# An antibody Fv against Bifidobacterium serine-pyruvate aminotransferase

## The covered surface

The binder, an antibody Fv, covered a mixed surface of helices, strands and loops on a Bifidobacterium serine-pyruvate aminotransferase, of which the sequence shown may be a single domain. All structures and binding effects reported here were computed, and none was measured.

Target sequence: MAVIRETDIIAGMDAYDTWCDAARKLIGTEPPTRIAPTLPRPTMALAVRYSLHMLETKAPGPGVEVRVAPWGAVKILDGPASDPHNLTPPDVIELDPDVWLRVASGVTTWSEEREAGHISAVGERDDLSAILPLG

Starting design: VH: EVKLLESGPGLVQPSQTLSLTCTVSGFSLTKYVVSWVRQPPGKGLEWIAAIYQGGKKYYNSALKSRLSINRDTSKSQVFLKMNSLQTEDTAIYFCTREGYISAFDYWGPGTMVTVSS VL: DIQMTQSPPSLSASLGDKVTITCQASQDVYMELAWYQQKPGKAPRQLIRYIDELDLGTPSRFSGSGSGRDFSFSISNVASEDIASYYCLQSFYNYTFGAGTKLEIK

A model of the two together, with the target as the first chain:
Amino acid sequence: MAVIRETDIIAGMDAYDTWCDAARKLIGTEPPTRIAPTLPRPTMALAVRYSLHMLETKAPGPGVEVRVAPWGAVKILDGPASDPHNLTPPDVIELDPDVWLRVASGVTTWSEEREAGHISAVGERDDLSAILPLG
Amino acid sequence: EVKLLESGPGLVQPSQTLSLTCTVSGFSLTKYVVSWVRQPPGKGLEWIAAIYQGGKKYYNSALKSRLSINRDTSKSQVFLKMNSLQTEDTAIYFCTREGYISAFDYWGPGTMVTVSS
Amino acid sequence: DIQMTQSPPSLSASLGDKVTITCQASQDVYMELAWYQQKPGKAPRQLIRYIDELDLGTPSRFSGSGSGRDFSFSISNVASEDIASYYCLQSFYNYTFGAGTKLEIK
């Protein structure tokens, strides 16, 4: 299933822009890795789904599952999917919605969020810094 | 193994404040959403409140003025308070988890709360 | 606030029947529609998420369909273990359950 329906992409982009604008107003008022603007739940859902869509479009592949509960997950990057026949472990990255939106938008870097303990990763492909921010 | 367990007072009087605790195991509150859902006897399910991984809170709009959800992540506990109880608040109260694909995937067994004089 | 209108409020079916339950949302809920089963005295169990995706362990005789504001849930070959109440849930505008449908077997 697609992480966002094609007919919802414009609403998703608007929601993502809304999050980014709200987050930028908080820059300088609190530590960057704590920026979490108060927004309606529908706006957060669309922003997360749209930005995960941007990620899977930029870096398609079955290699790493990026999970942003509760609104979705995408698989990205080249390489092997998990394979129980060869005992290949899955590569999984888990972030909360505001952590994901911060790194997607460039409000913070991947390394800043990892150093803050905000990224949970299992597997060798555990660093997305080369493909972030998304815009 | 993911588990959720509700605890509460059982019987409370009208106008008092309800305090419920959900103790979770098998997952971190900093990675998953926990919600409270209630069900009056013989009636349907009603979502009450949620607390998200980063601490953001969402409330049922009809109940919001009486509700508070909080947590202690180090003790793996989520708390629900509801002020100004009425007999209509008599229900089984469940805590439940939302996974990374939207849906309540694990539920506690529920705790019965009776509001009666 | 989102209203979820679930129909019918109750059903009586024979073993082997196909039954269908509907939910209508007052606004577009996008992909955020799930179906729950609740057996008497038990916590609810999710059967279907994202309109039509069966959860692990959900028998294939259960199905979901719909889009936008109009959704359906069906049970093919109703069995005695399907005696339960069924609820839709929208989770886009916070969370709203339908009023439920009680299924009984004749």

Numbering is sequential along each chain and follows no antibody scheme. Binder residues are marked VH or VL, and unmarked residues belong to the target.

At the start, VH lay over the target's stretch from Arg67 to Ala73 and reached Asp96 through Asp98. VL covered the N-terminal residues and the helix bearing Pro42, Leu46 and Arg49, and both chains met Arg41. Each trial applied a change to the incumbent, the best design at that point, and was judged against it.

## VH around Pro70

In trial 1, VH Val33Phe made predicted binding far worse. The valine, in CDR-H1, had packed against Pro70, whereas the phenylalanine variant could not be placed on the target with confidence. The ring may have been too bulky for the space beside the proline, although no reliable structure was available to show this. The starting design remained the incumbent.

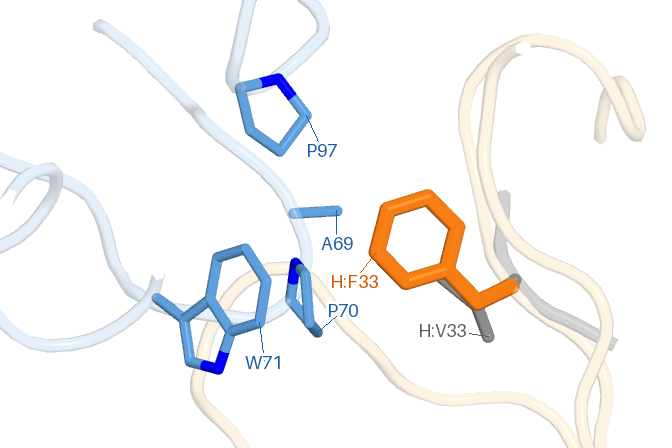
VH Val33Phe is shown with Ala69, Pro70, Trp71 and Pro97, with the old side chain in gray, the new one in orange and target residues in blue. These views use one predicted model apiece and draw its polar contacts as dashes; the text follows the consensus of the predictions, so the two can differ.

Trial 2 tested VH Val33Glu, which greatly weakened modeled binding and was discarded. The valine's contact with Pro70 again gave way to an uncertain binding mode. A carboxylate is costly to remove from water and gains little against a proline ring. Together, the two substitutions suggested that this position needed a compact, nonpolar side chain.

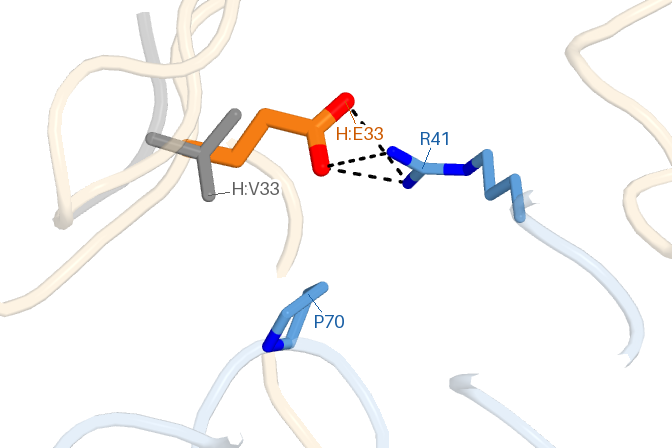
VH Val33Glu is shown with the target's Arg41 and Pro70.

Modeling suggested that with VH Tyr52Asp, in trial 3, the binder lost much of its affinity. This CDR-H2 tyrosine had hydrogen-bonded to Arg41 while resting against Pro70 and Trp71, and no dependable complex emerged without it. Aspartate can pair with arginine, but here it probably lacked both the reach and the aromatic surface of tyrosine. The tyrosine stayed.

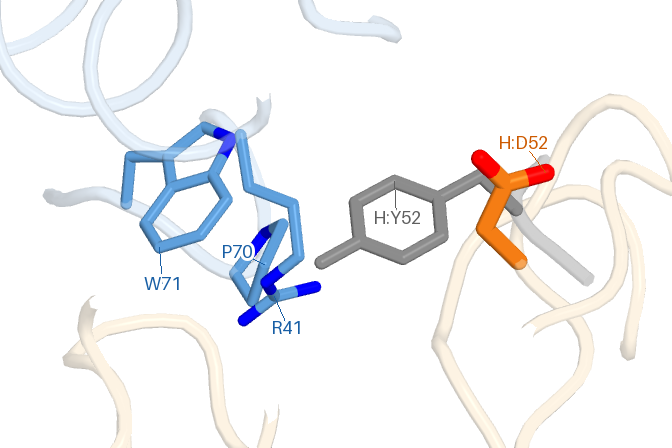
VH Tyr52Asp is shown with the target's Arg41, Pro70 and Trp71.

## CDR-L1 and the target's N-terminal region

The predicted result of trial 4, VL Asp28Ile, was in a word worse. Neither side chain held a steady contact with the target. Elsewhere, VH Tyr52 gained packing on Arg41, VL Met31 reached Ile4, and VL Tyr50 formed a backbone hydrogen bond with Arg5, while VH Lys56 left Ala36 and VL Tyr30 left Leu46. These shifts did not clearly explain the decline, though removing a negative charge near Arg5 may have contributed. The change was dropped.

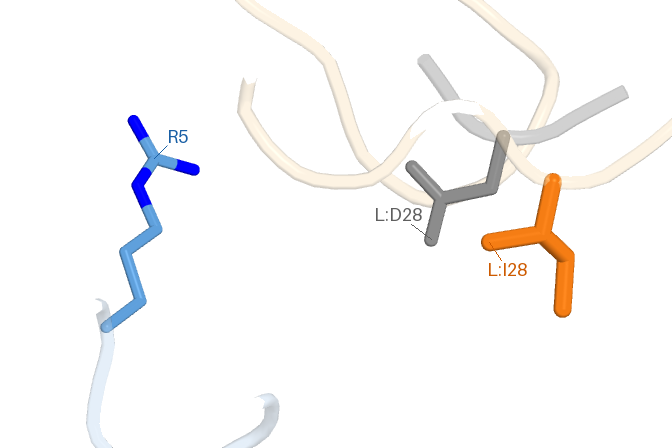
VL Asp28Ile is shown with the target's Arg5.

In trial 5, VL Tyr30Ser made the binder far better in predicted binding. The tyrosine had packed against Asp8 and Leu46, and the serine instead hydrogen-bonded to Asp8. A short hydroxyl side chain plausibly suited that carboxylate better than a large ring did. Around Arg41, VL Asn94 gained a backbone hydrogen bond and VH Glu98 lost its salt bridge, so the effect may not have been purely local. This variant became the incumbent.

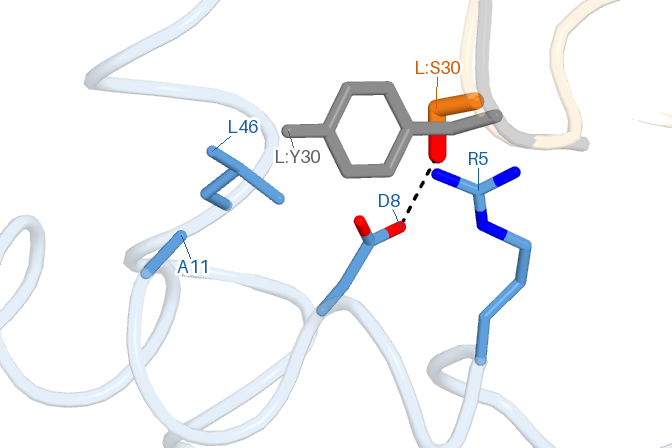
VL Tyr30Ser is shown with the target's Arg5, Asp8, Ala11 and Leu46.

## Around Arg41 and Arg49

Trial 6 introduced VH Tyr58Thr, which improved modeled binding. The CDR-H2 tyrosine had leaned on Arg41, whereas the threonine made no lasting contact. The salt bridge from VH Glu98 to Arg41 returned, VH Lys31 packed on Glu94, and VH Tyr32 packed on Ala69. Meanwhile, VH Tyr52 lost its packing on Pro70 and VL Asn94 its bond to Arg41. The benefit therefore appeared indirect, with the smaller residue perhaps letting VH settle differently. The change was carried forward alongside VL Tyr30Ser.

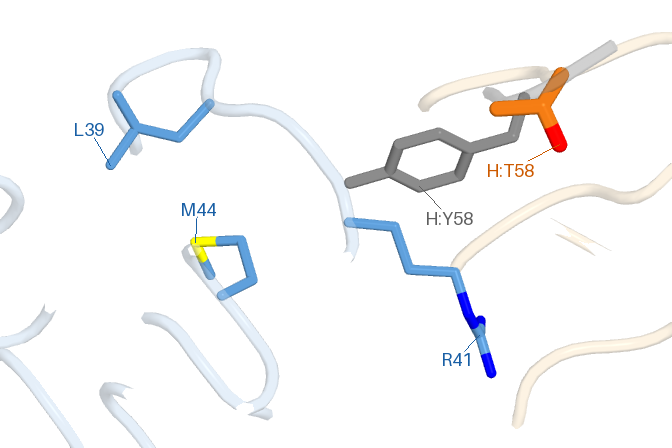
VH Tyr58Thr is shown with the target's Leu39, Arg41 and Met44.

Calculations for trial 7 suggested that, upon VL Glu32Asp, the binder gained affinity. Both acids at this CDR-L1 position formed a salt bridge with Arg49, so the contacts alone did not account for the difference. Aspartate is one methylene shorter and may have held the same charge pair with less flexibility to lose. The variant became the new incumbent.

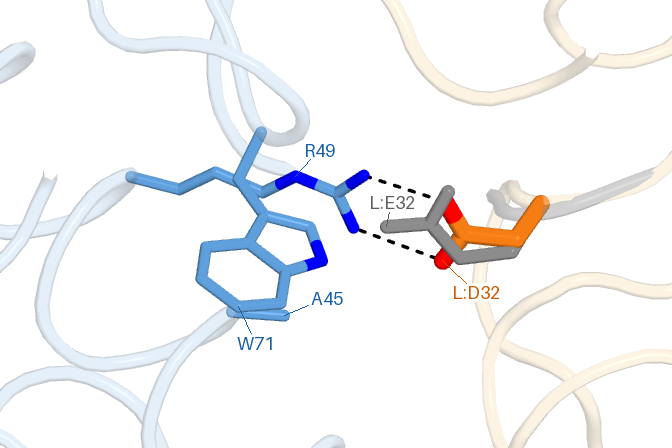
VL Glu32Asp is shown with the target's Ala45, Arg49 and Trp71.

## The Asp96 region and the Pro42 helix

For trial 8, VH Thr30Lys, the prediction was best summed up as neutral. Threonine and lysine alike only grazed Asp96 from CDR-H1. The added positive charge formed no salt bridge, probably because the position lay too far toward the solvent. The incumbent was kept.

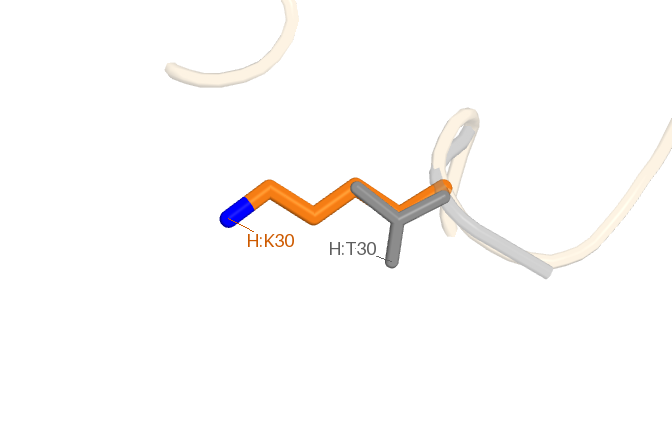
VH Thr30Lys is shown alone, with no target residue close enough to draw.

In trial 9, VL Phe92Trp left predicted binding about the same. In the incumbent, this CDR-L3 phenylalanine packed against Pro42, Ala45 and Leu46, and tryptophan covered the same residues. The nonpolar helix face apparently accepted either ring but offered nothing more to the larger one. Phenylalanine was retained.

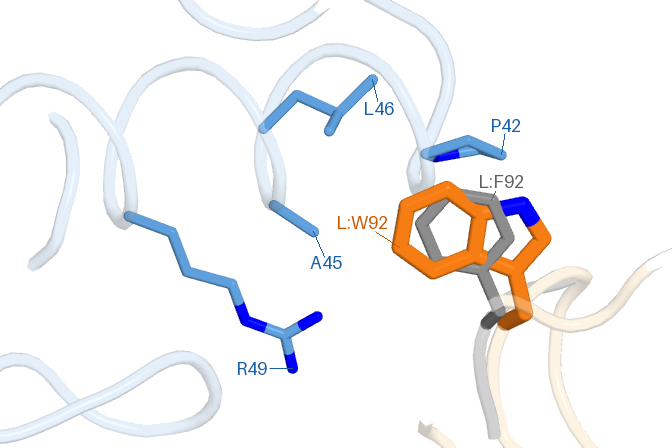
VL Phe92Trp is shown with the target's Pro42, Ala45, Leu46 and Arg49.

Trial 10 examined VH Gly54Val, which had little effect on computed binding. The CDR-H2 glycine had only brushed Asp96, and the valine came similarly close to Ala36 and Asp98 as well. There seemed to be room for a side chain, but these mostly acidic neighbors offered little nonpolar surface. The change was not adopted.

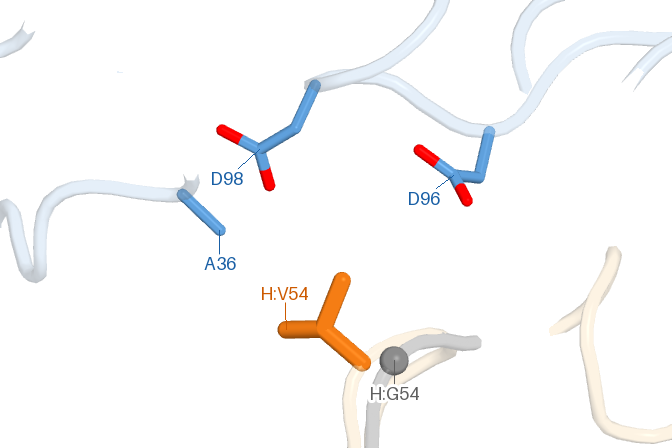
VH Gly54Val is shown with the target's Ala36, Asp96 and Asp98.

Modeling indicated that the binder retained its affinity with VL Tyr93Asp in trial 11. Aspartate touched Pro42 as the tyrosine had, although the adjacent VL Phe92 lost its packing on Ala45. The Pro42 contact apparently did not require a ring, and the new charge made no salt bridge with nearby Arg41. The incumbent stood.

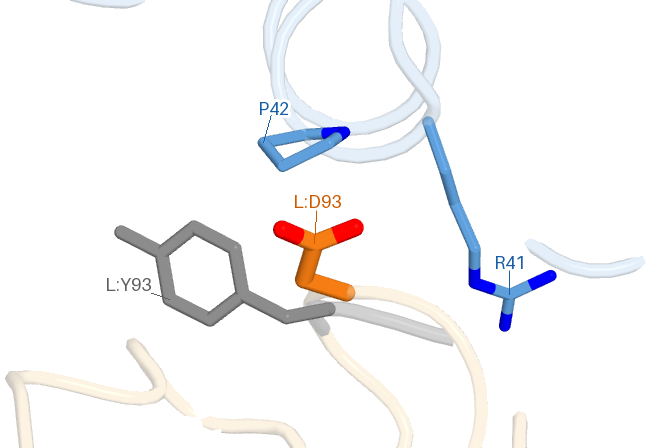
VL Tyr93Asp is shown with the target's Arg41 and Pro42.

In a word, the predicted effect of VL Tyr95Phe in trial 12 was neutral. The CDR-L3 tyrosine had both packed on Arg41 and hydrogen-bonded to it, and phenylalanine preserved only the packing. The hydroxyl thus seemed dispensable, perhaps because Arg41 had other polar partners. Tyrosine remained in the incumbent.

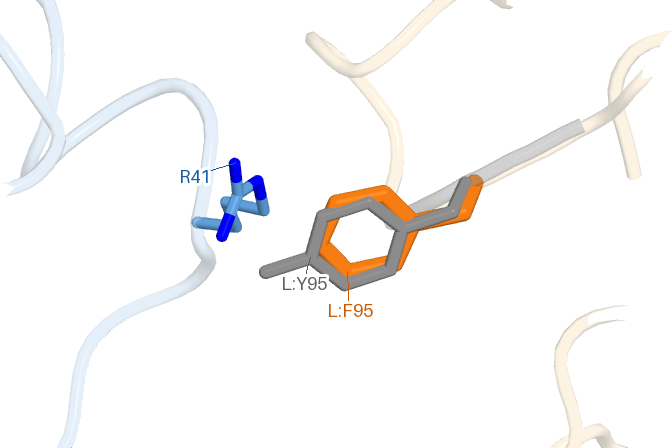
VL Tyr95Phe is shown with the target's Arg41.

## CDR-H1 and CDR-H3

In trial 13, VH Thr30Ser made no appreciable difference to predicted binding. Serine, like threonine, had only marginal contact with Asp96. Taken with the lysine result, this suggested a peripheral position largely indifferent to the sizes and charges tried. The change was set aside.

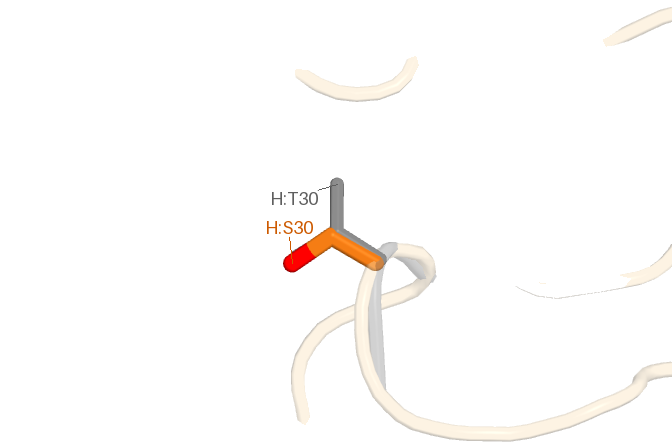
VH Thr30Ser is shown alone, as no target residue lies near enough to draw.

Trial 14 tested VH Tyr100Met, which left modeled binding essentially unchanged. The CDR-H3 tyrosine had packed on Arg67, Ala69 and Ala73, with its backbone hydrogen-bonded to that of Gly72. Methionine gave up the alanine contacts, kept those with Arg67 and Gly72, and added a backbone bond to Trp71. The new bond may have offset the lost packing, or the main chain may have mattered more than the ring. The incumbent was unchanged.

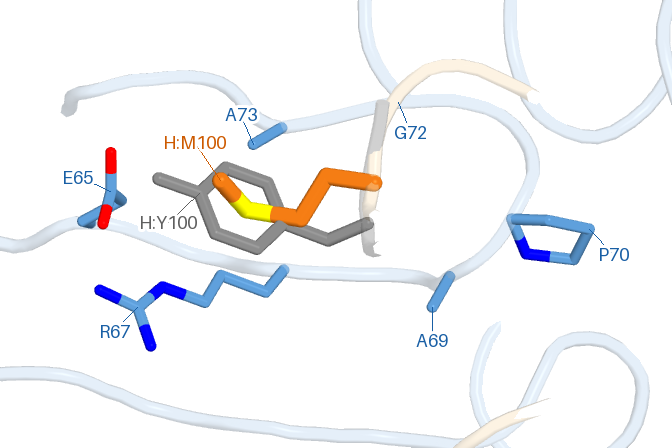
VH Tyr100Met is shown with the target's Glu65, Arg67, Ala69, Pro70, Gly72 and Ala73.

## The resulting complex

The best design was that of trial 7, combining VH Tyr58Thr with VL Tyr30Ser/Glu32Asp. It was predicted to bind far better than the starting design, and its interface was modeled with confidence.

Final design: VH: EVKLLESGPGLVQPSQTLSLTCTVSGFSLTKYVVSWVRQPPGKGLEWIAAIYQGGKKTYNSALKSRLSINRDTSKSQVFLKMNSLQTEDTAIYFCTREGYISAFDYWGPGTMVTVSS VL: DIQMTQSPPSLSASLGDKVTITCQASQDVSMDLAWYQQKPGKAPRQLIRYIDELDLGTPSRFSGSGSGRDFSFSISNVASEDIASYYCLQSFYNYTFGAGTKLEIK

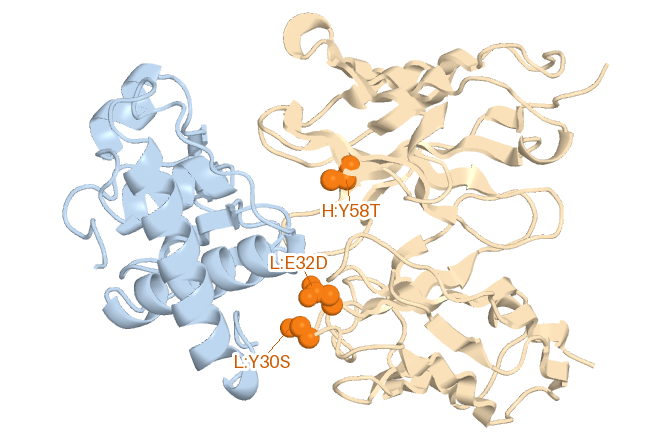
The whole final complex is shown with the target in pale blue, the binder in pale orange and the side chains that differ from the start as orange spheres.

## What the target wants from a binder

Around Pro70, Trp71 and Arg41, the predictions favored a compact nonpolar residue at VH 33 and tyrosine at VH 52. Arg41 was also held by VH Glu98, the backbone of VL Ser91 and an aromatic ring at VL 95, while CDR-H3 paired with the target's backbone at Pro70 and Gly72. Either tested ring at VL 92 suited the nonpolar face of the Pro42 helix.

The predicted gains all came from shorter side chains: serine at VL 30 to bond with Asp8, aspartate at VL 32 to pair with Arg49, and threonine at VH 58 beside Arg41. Aspartate was also preferred at VL 28, where it formed a salt bridge with Arg5 in the final model. The substitutions tried at VH 30, 54 and 100 and at VL 93 were tolerated without benefit. The predictions argued against bulk or negative charge at VH 33, a short acid at VH 52, and a hydrophobic replacement for the acid at VL 28.